Designing a minibinder against a TfoX/Sxy family protein

A protein surface rich in methionine and phenylalanine, with charged residues scattered among them, poses a problem of fit: a binder must cover flexible, oily side chains without stranding a charge away from water. The site studied here, formed by strands and loops of a TfoX/Sxy family protein from the Terrabacteria group, was such a surface. All structures and binding effects described below were computed, and none were measured.

Target sequence: MAYDELLAKRVQKTLAACGLEFIERKMFGGIAFMLNGNMCCGIIQDELVLRVGRETAREMIQDDHIRTMDFTGRPMHGFVMVEAEALMNNNSLFEWLEPAISFASSLPPK

Starting binder, an 85-residue helical protein: GSELRKEAIRLFKKIVKLIKSGDKSEETIKEINKNEDAFVKTLLKIPLSEAKKLPEYAGKNYGGSDNPIIQRMAWLVTLKVEADN

Computed backbone of the complex, before any changes:
Amino acid sequence: MAYDELLAKRVQKTLAACGLEFIERKMFGGIAFMLNGNMCCGIIQDELVLRVGRETAREMIQDDHIRTMDFTGRPMHGFVMVEAEALMNNNSLFEWLEPAISFASSLPPK
Amino acid sequence: GSELRKEAIRLFKKIVKLIKSGDKSEETIKEINKNEDAFVKTLLKIPLSEAKKLPEYAGKNYGGSDNPIIQRMAWLVTLKVEADN
Repeated sequence: MAYDELLAKRVQKTLAACGLEFIERKMFGGIAFMLNGNMCCGIIQDELVLRVGRETAREMIQDDHIRTMDFTGRPMHGFVMVEAEALMNNNSLFEWLEPAISFASSLPPK
Repeated sequence: GSELRKEAIRLFKKIVKLIKSGDKSEETIKEINKNEDAFVKTLLKIPLSEAKKLPEYAGKNYGGSDNPIIQRMAWLVTLKVEADN
């Protein structure tokens, strides 16, 4: 598997603790967590992908542990990556996930 | 819009073929990079109705690949669809 399964377990537990119904979708090289058909977050290797929307993404990338998600130098707007080091500290995983949960919850069901 | 989707698939297939050739020459690496950039440019132009077809195609044909470039391209396809929704 191309993603950290223990981190996936942490995400599952956090979403369930929020009372959220979600679907896991295995992606190529990772796993995505879907809320009502909309991607909320995902895991690639040991890093967390967050779908937070353009405005929030611009704010979050000011954190040294967060970077834009880009391909060949082209950013995928509205998505950020949280590096593994930040996920290992004492902060709750919910604090990382909250902006993504909020964004996905704001979208129409798919 | 089907022309853009077909072009994206052609580029994806070409990149996979170059990777599977095993040729690690500088020329082949440059060709892979050129086609990856073209793939990204093409994908970003695809209308949502056509882009929705790409994750199933990528998963069916390349979903078990260990190659990081193939995984990256397949992941990009899925994220493009999610970003446009």

Each step mutated the binder and was compared with the working design, the best one found up to that point. At the start, the binder's fourth helix made most of the contacts, helped by the second and third.

The first step changed L to E at position 44, in helix 2, and K to R at position 80, in helix 4. These residues had grazed target R74 and M76, respectively. Predicted binding dropped, and the pair was discarded. The variant had no reliable bound structure, so neither mutation could be singled out.

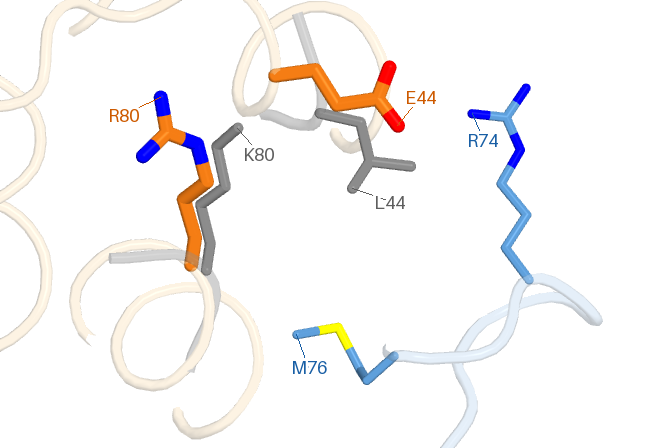
The mutations L to E at position 44 and K to R at position 80 near target R74 and M76, with old side chains gray, new ones orange and target residues blue. Throughout, dashed lines are the polar contacts of just the one model drawn; the text goes by what most predictions agree on, which may be fewer bonds.

Next came P to L at position 55, in helix 3, where proline had only brushed target F28. The modelled binder held the target far more firmly and became the working design. Leucine packed against F28, probably because its longer nonpolar side chain reached the ring more fully. Elsewhere, binder L43 gained target M76, while binder L76 lost target F71.

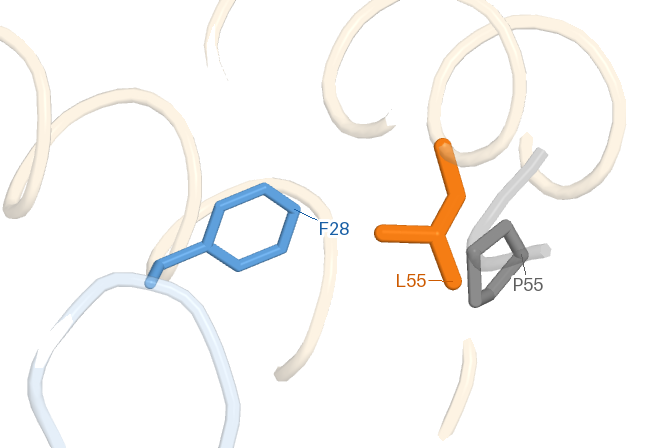
P to L at position 55, beside target F28.

The third step made R to F at position 72 and E to Q at position 82, both in helix 4. Binder R72 had rested on target M69 and F71. Binder E82 had touched target M39 and F79, with hydrogen bonds involving M39 and R51 and a salt bridge to R51. Binding was expected to fall sharply, and no convincing complex emerged. Glutamine cannot form that salt bridge, although losing the arginine may also have mattered.

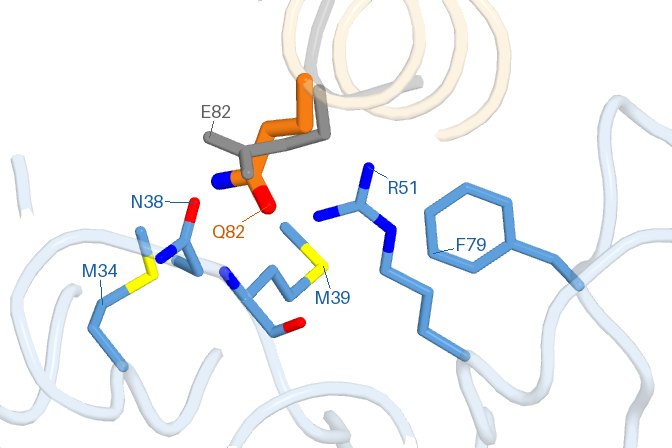
E to Q at position 82, overlaid on the earlier pose near target M39, R51 and F79.

The fourth step combined L to F at position 43, L to A at position 55, A to T at position 58 and N to H at position 85. Binder L43 had contacted target M76, L55 and A58 had flanked target F28, and the backbone of N85 had hydrogen-bonded to target K110. Predicted binding dropped steeply, leaving the placement uncertain. Removing the helpful leucine at 55 was one plausible cause among several.

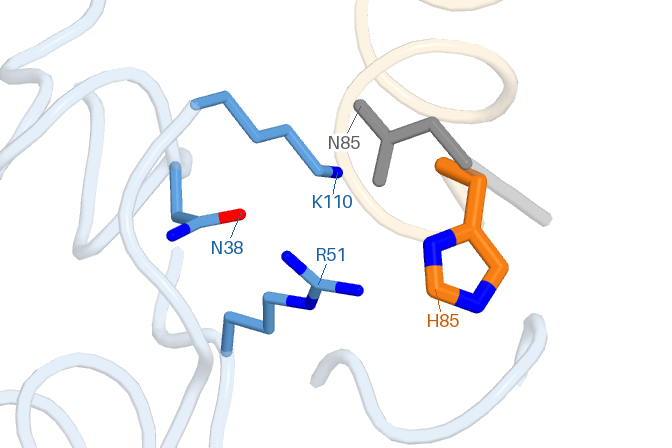
N to H at position 85, overlaid on the earlier pose near target N38, R51 and K110.

Then came G to L at position 63, in a loop skimming target F28, and K to T at position 80, which had lightly touched target M76 and H77. The modelled binder held the target much less firmly and found no dependable position. Such faint original contacts did not explain the loss.

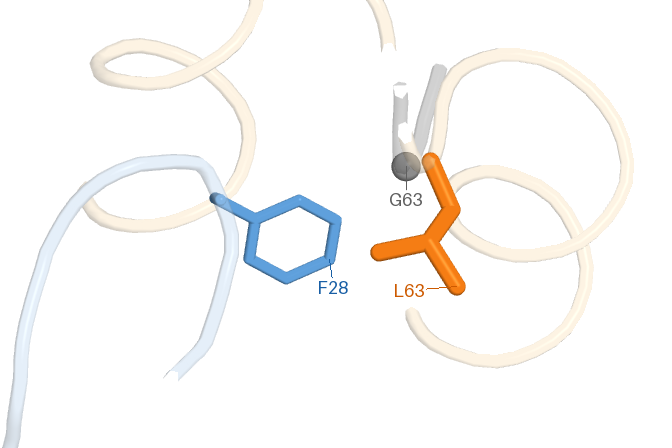
G to L at position 63, overlaid on the earlier pose beside target F28.

The sixth step made A to S at position 58, R to M at position 72, E to K at position 82 and A to G at position 83. In order, the old residues had met target F28; M69 and F71; M39, R51 and F79; and H77. Binding was expected to weaken greatly, again without a trustworthy structure. Lysine may have repelled target R51, and glycine can loosen a helix, but the effects were inseparable.

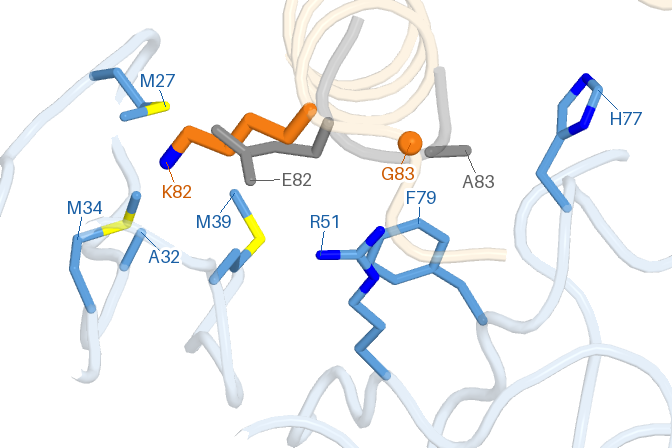
E to K at position 82 and A to G at position 83, overlaid on the earlier pose near target M39, R51, H77 and F79.

The seventh step paired P to D at position 47, a loop site without lasting target contact, with T to V at position 78, which lay against target M27 from helix 4. Predicted binding rose, and both mutations entered the working design. Binder V78 touched target F28 as well as M27, while D47 stayed out of contact. Trading a hydroxyl for a methyl probably suited this oily patch, though valine was never tested alone.

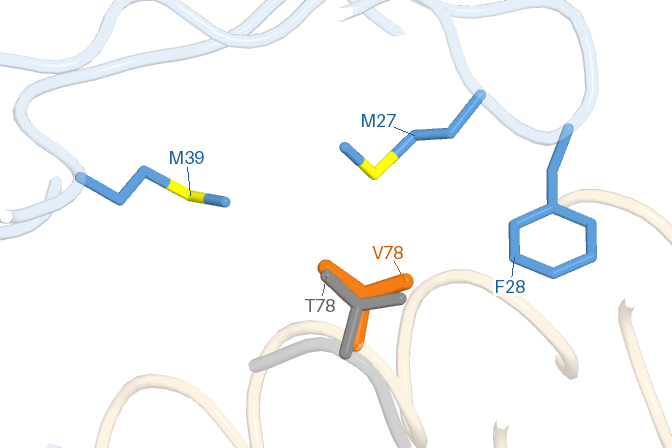
T to V at position 78, near target M27, F28 and M39.

Next were Q to T at position 71 and A to T at position 83, helix 4 residues that had leaned on target F28 and H77, respectively. The modelled binder held the target far less firmly. Binder T71 kept F28, but T83 moved to target F79, and binder L79 lost target V49. The branched threonines may have disturbed how the helix sat.

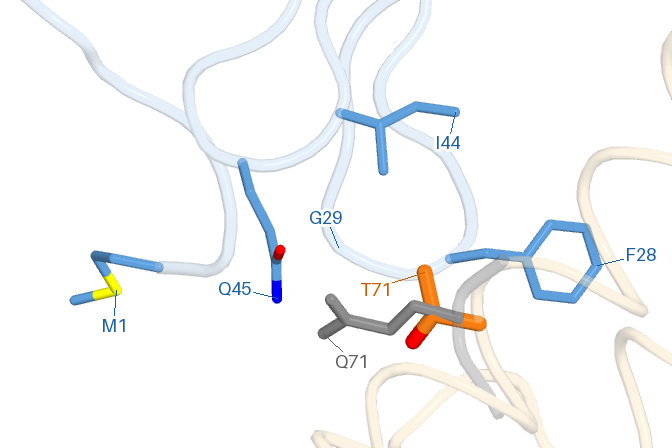
Q to T at position 71, near target F28, G29, I44 and Q45.

The ninth step was E to R at position 82 alone. The glutamate now formed a salt bridge with target R25, packed against M39 and made a backbone hydrogen bond with R51. Binding was expected to fall sharply. Arginine made only glancing contacts, and binder Q71 traded its packing on target F28 for hydrogen bonds to the target backbone. A long, positive side chain apparently fitted poorly among the target's basic residues.

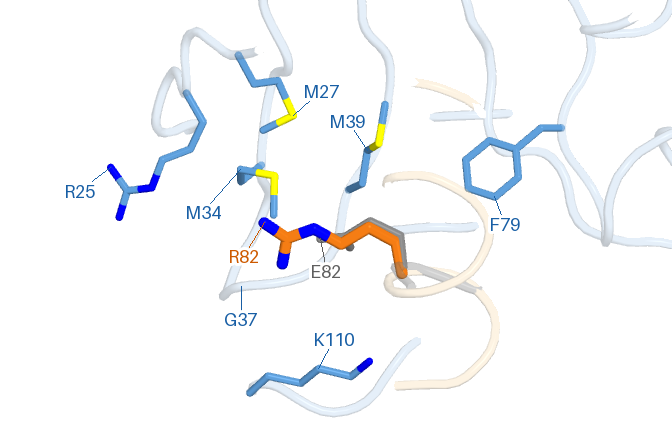
E to R at position 82, near target R25, M39 and K110.

The tenth step made L to F at position 76, which had contacted target M69 and M76, and D to K at position 84, which had no regular partner. Predicted binding dropped. Binder K84 remained unengaged, while F76 added target D70 and F71, and binder V40 lost D70. The larger ring may have displaced its neighbors, so its extra contacts did not guarantee a better fit.

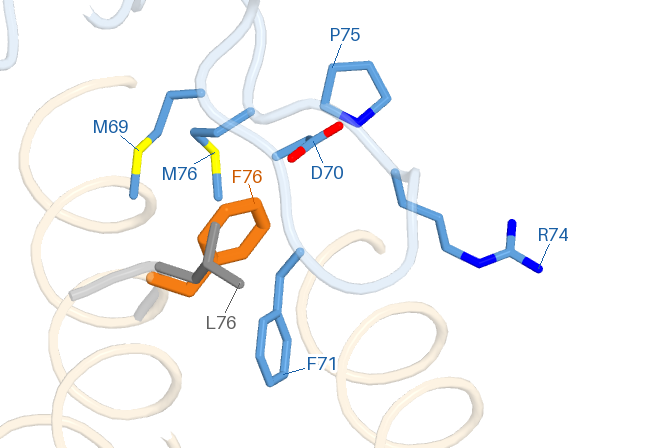
L to F at position 76, near target M69, D70, F71 and M76.

Then came L to K at position 44, G to A at position 59, D to K at position 66 and I to L at position 69. Binder L44 had by now settled against target M76 and H77, G59 grazed target F28, and the others had no persistent contact. The modelled binder held the target more firmly, and all these mutations joined the working design. The new residues touched the target lightly at most, but binder R72 gained a salt bridge to target E47 and a hydrogen bond to the backbone of M69. A small shift in seating may have helped, even though it brought binder E36 near the like-charged target D70. No single mutation could be credited.

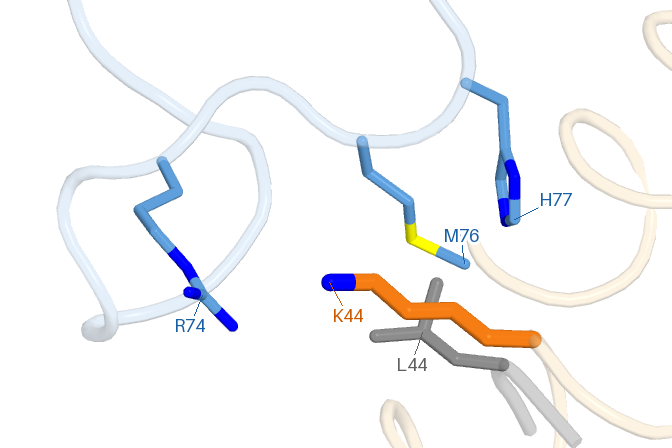
L to K at position 44, near target R74, M76 and H77.

The twelfth step made A to V at position 59, at the fringe of target F28, and Q to E at position 71, directly against it. Binding was expected to weaken greatly. Both new residues packed on F28, while binder N33 and V40 lost target F71 and D70, respectively. Added bulk or charge beside the ring may have tilted the binder.

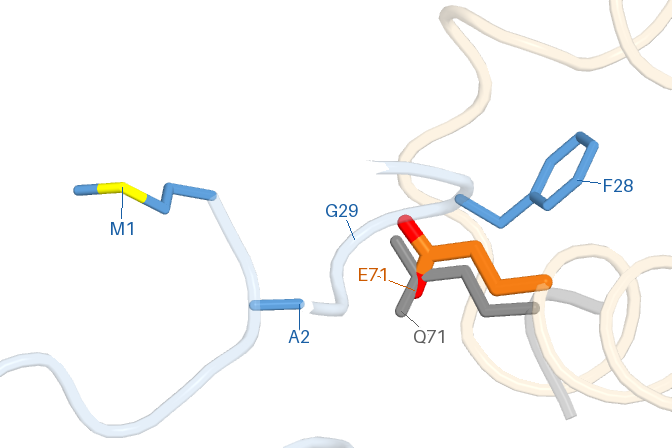
Q to E at position 71, near target F28 and G29.

Next was K to P at position 80, where lysine lay against target H77. Predicted binding dropped steeply. Proline only brushed target R51, F79 and K110, and binder R72 lost its salt bridge. Lacking a backbone NH, proline probably distorted helix 4, adding to any cost of losing the lysine.

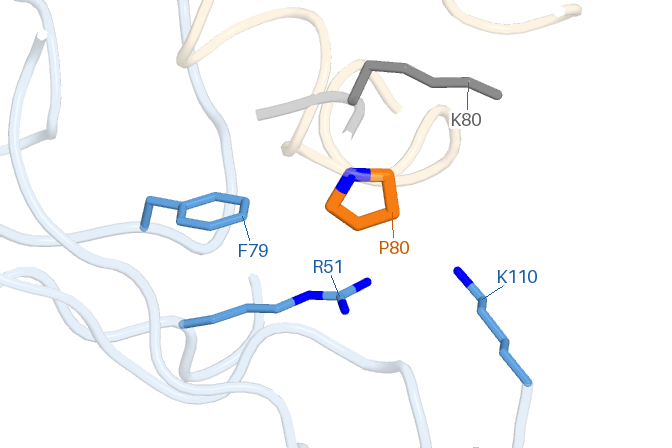
K to P at position 80, with the old binder overlaid on the new pose near target R51, F79 and K110.

The fourteenth step paired A to L at position 59, which skimmed target F28, with E to P at position 82, which contacted target M39 and R51. The modelled binder held the target much less firmly and lacked a credible bound arrangement. Crowding at F28, loss of glutamate and disruption of the helix were all possible causes.

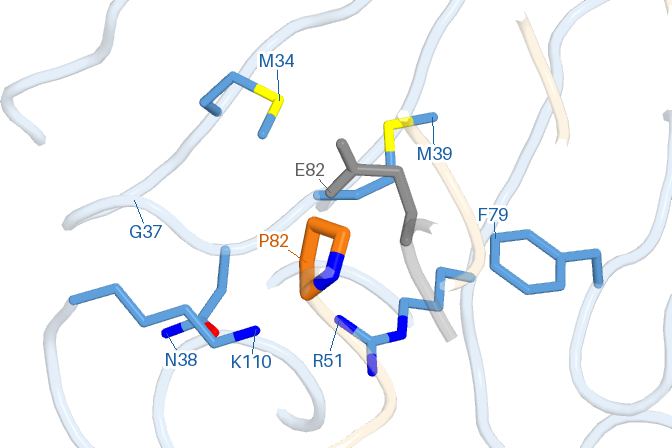
E to P at position 82, near target M39, R51 and K110.

Then came R to Y at position 72 and L to Y at position 76. Binder R72 had bonded to target E47 and the M69 backbone, and L76 had packed against target M69 and M76. Binding was expected to fall. Binder Y72 merely rested on M69, while Y76 contacted target D70, F71 and M76 and hydrogen-bonded to the R74 backbone. These contacts apparently did not repay the lost salt bridge and the repacking of helix 2.

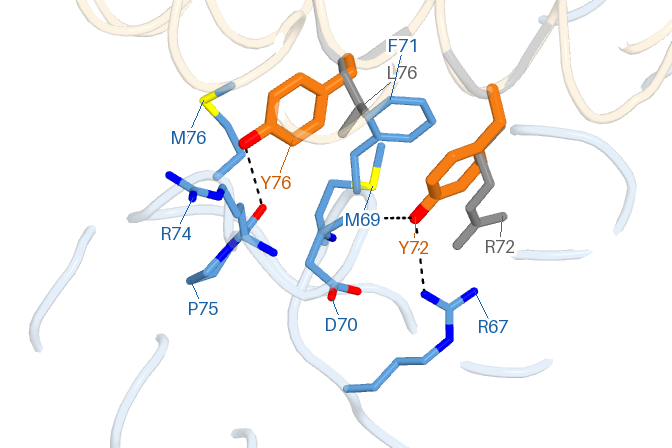
R to Y at position 72 and L to Y at position 76, near target M69, D70, F71, R74 and M76.

The sixteenth step was N to H at position 33, in helix 2 against target F71. Predicted binding held roughly steady, so asparagine was kept. Histidine also packed on F71, suggesting that either side chain could serve there.

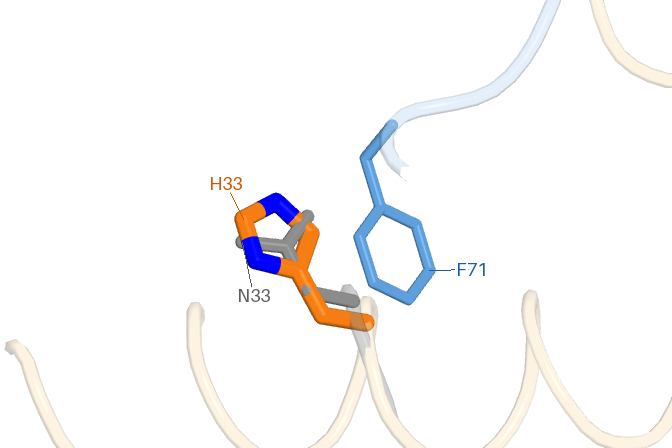
N to H at position 33, beside target F71.

The best design overall was the one from the eleventh step, with a confidently modelled interface and far better predicted binding than the start. Its new residues were K44, D47, L55, A59, K66, L69 and V78.

Final binder: GSELRKEAIRLFKKIVKLIKSGDKSEETIKEINKNEDAFVKTLKKIDLSEAKKLLEYAAKNYGGSKNPLIQRMAWLVVLKVEADN

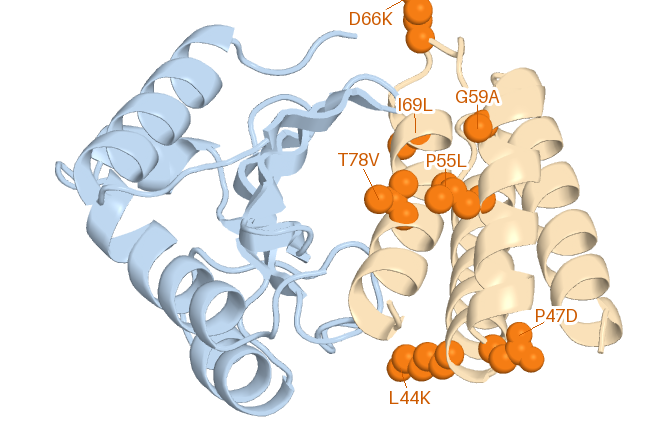
The whole final complex, with the target pale blue, the binder pale orange and side chains that differ from the start as orange spheres.

For this target, the predictions favored an intact helix 4 with a nonpolar face. Binder W75 covered target M27, I31, I44 and M69, and L79 covered M39, V49, M69 and F79, although neither was varied. Target F28 was best served by leucine at binder position 55, the clearest individual gain, supported by valine at 78, small alanines at 58 and 74, and neutral Q71. Binder V40, L43 and L76 covered target M76, while helix 2 also met target F71.

Around that core, the predictions favored glutamate at binder position 82 near the target's basic residues, arginine at 72 facing target E47, and K80 and A83 beside target H77. They argued most directly against arginine at 82 and proline at 80. Aromatic rings at 72 or 76 and residues larger than alanine at 59 also appeared best avoided, though these were tested only alongside other mutations.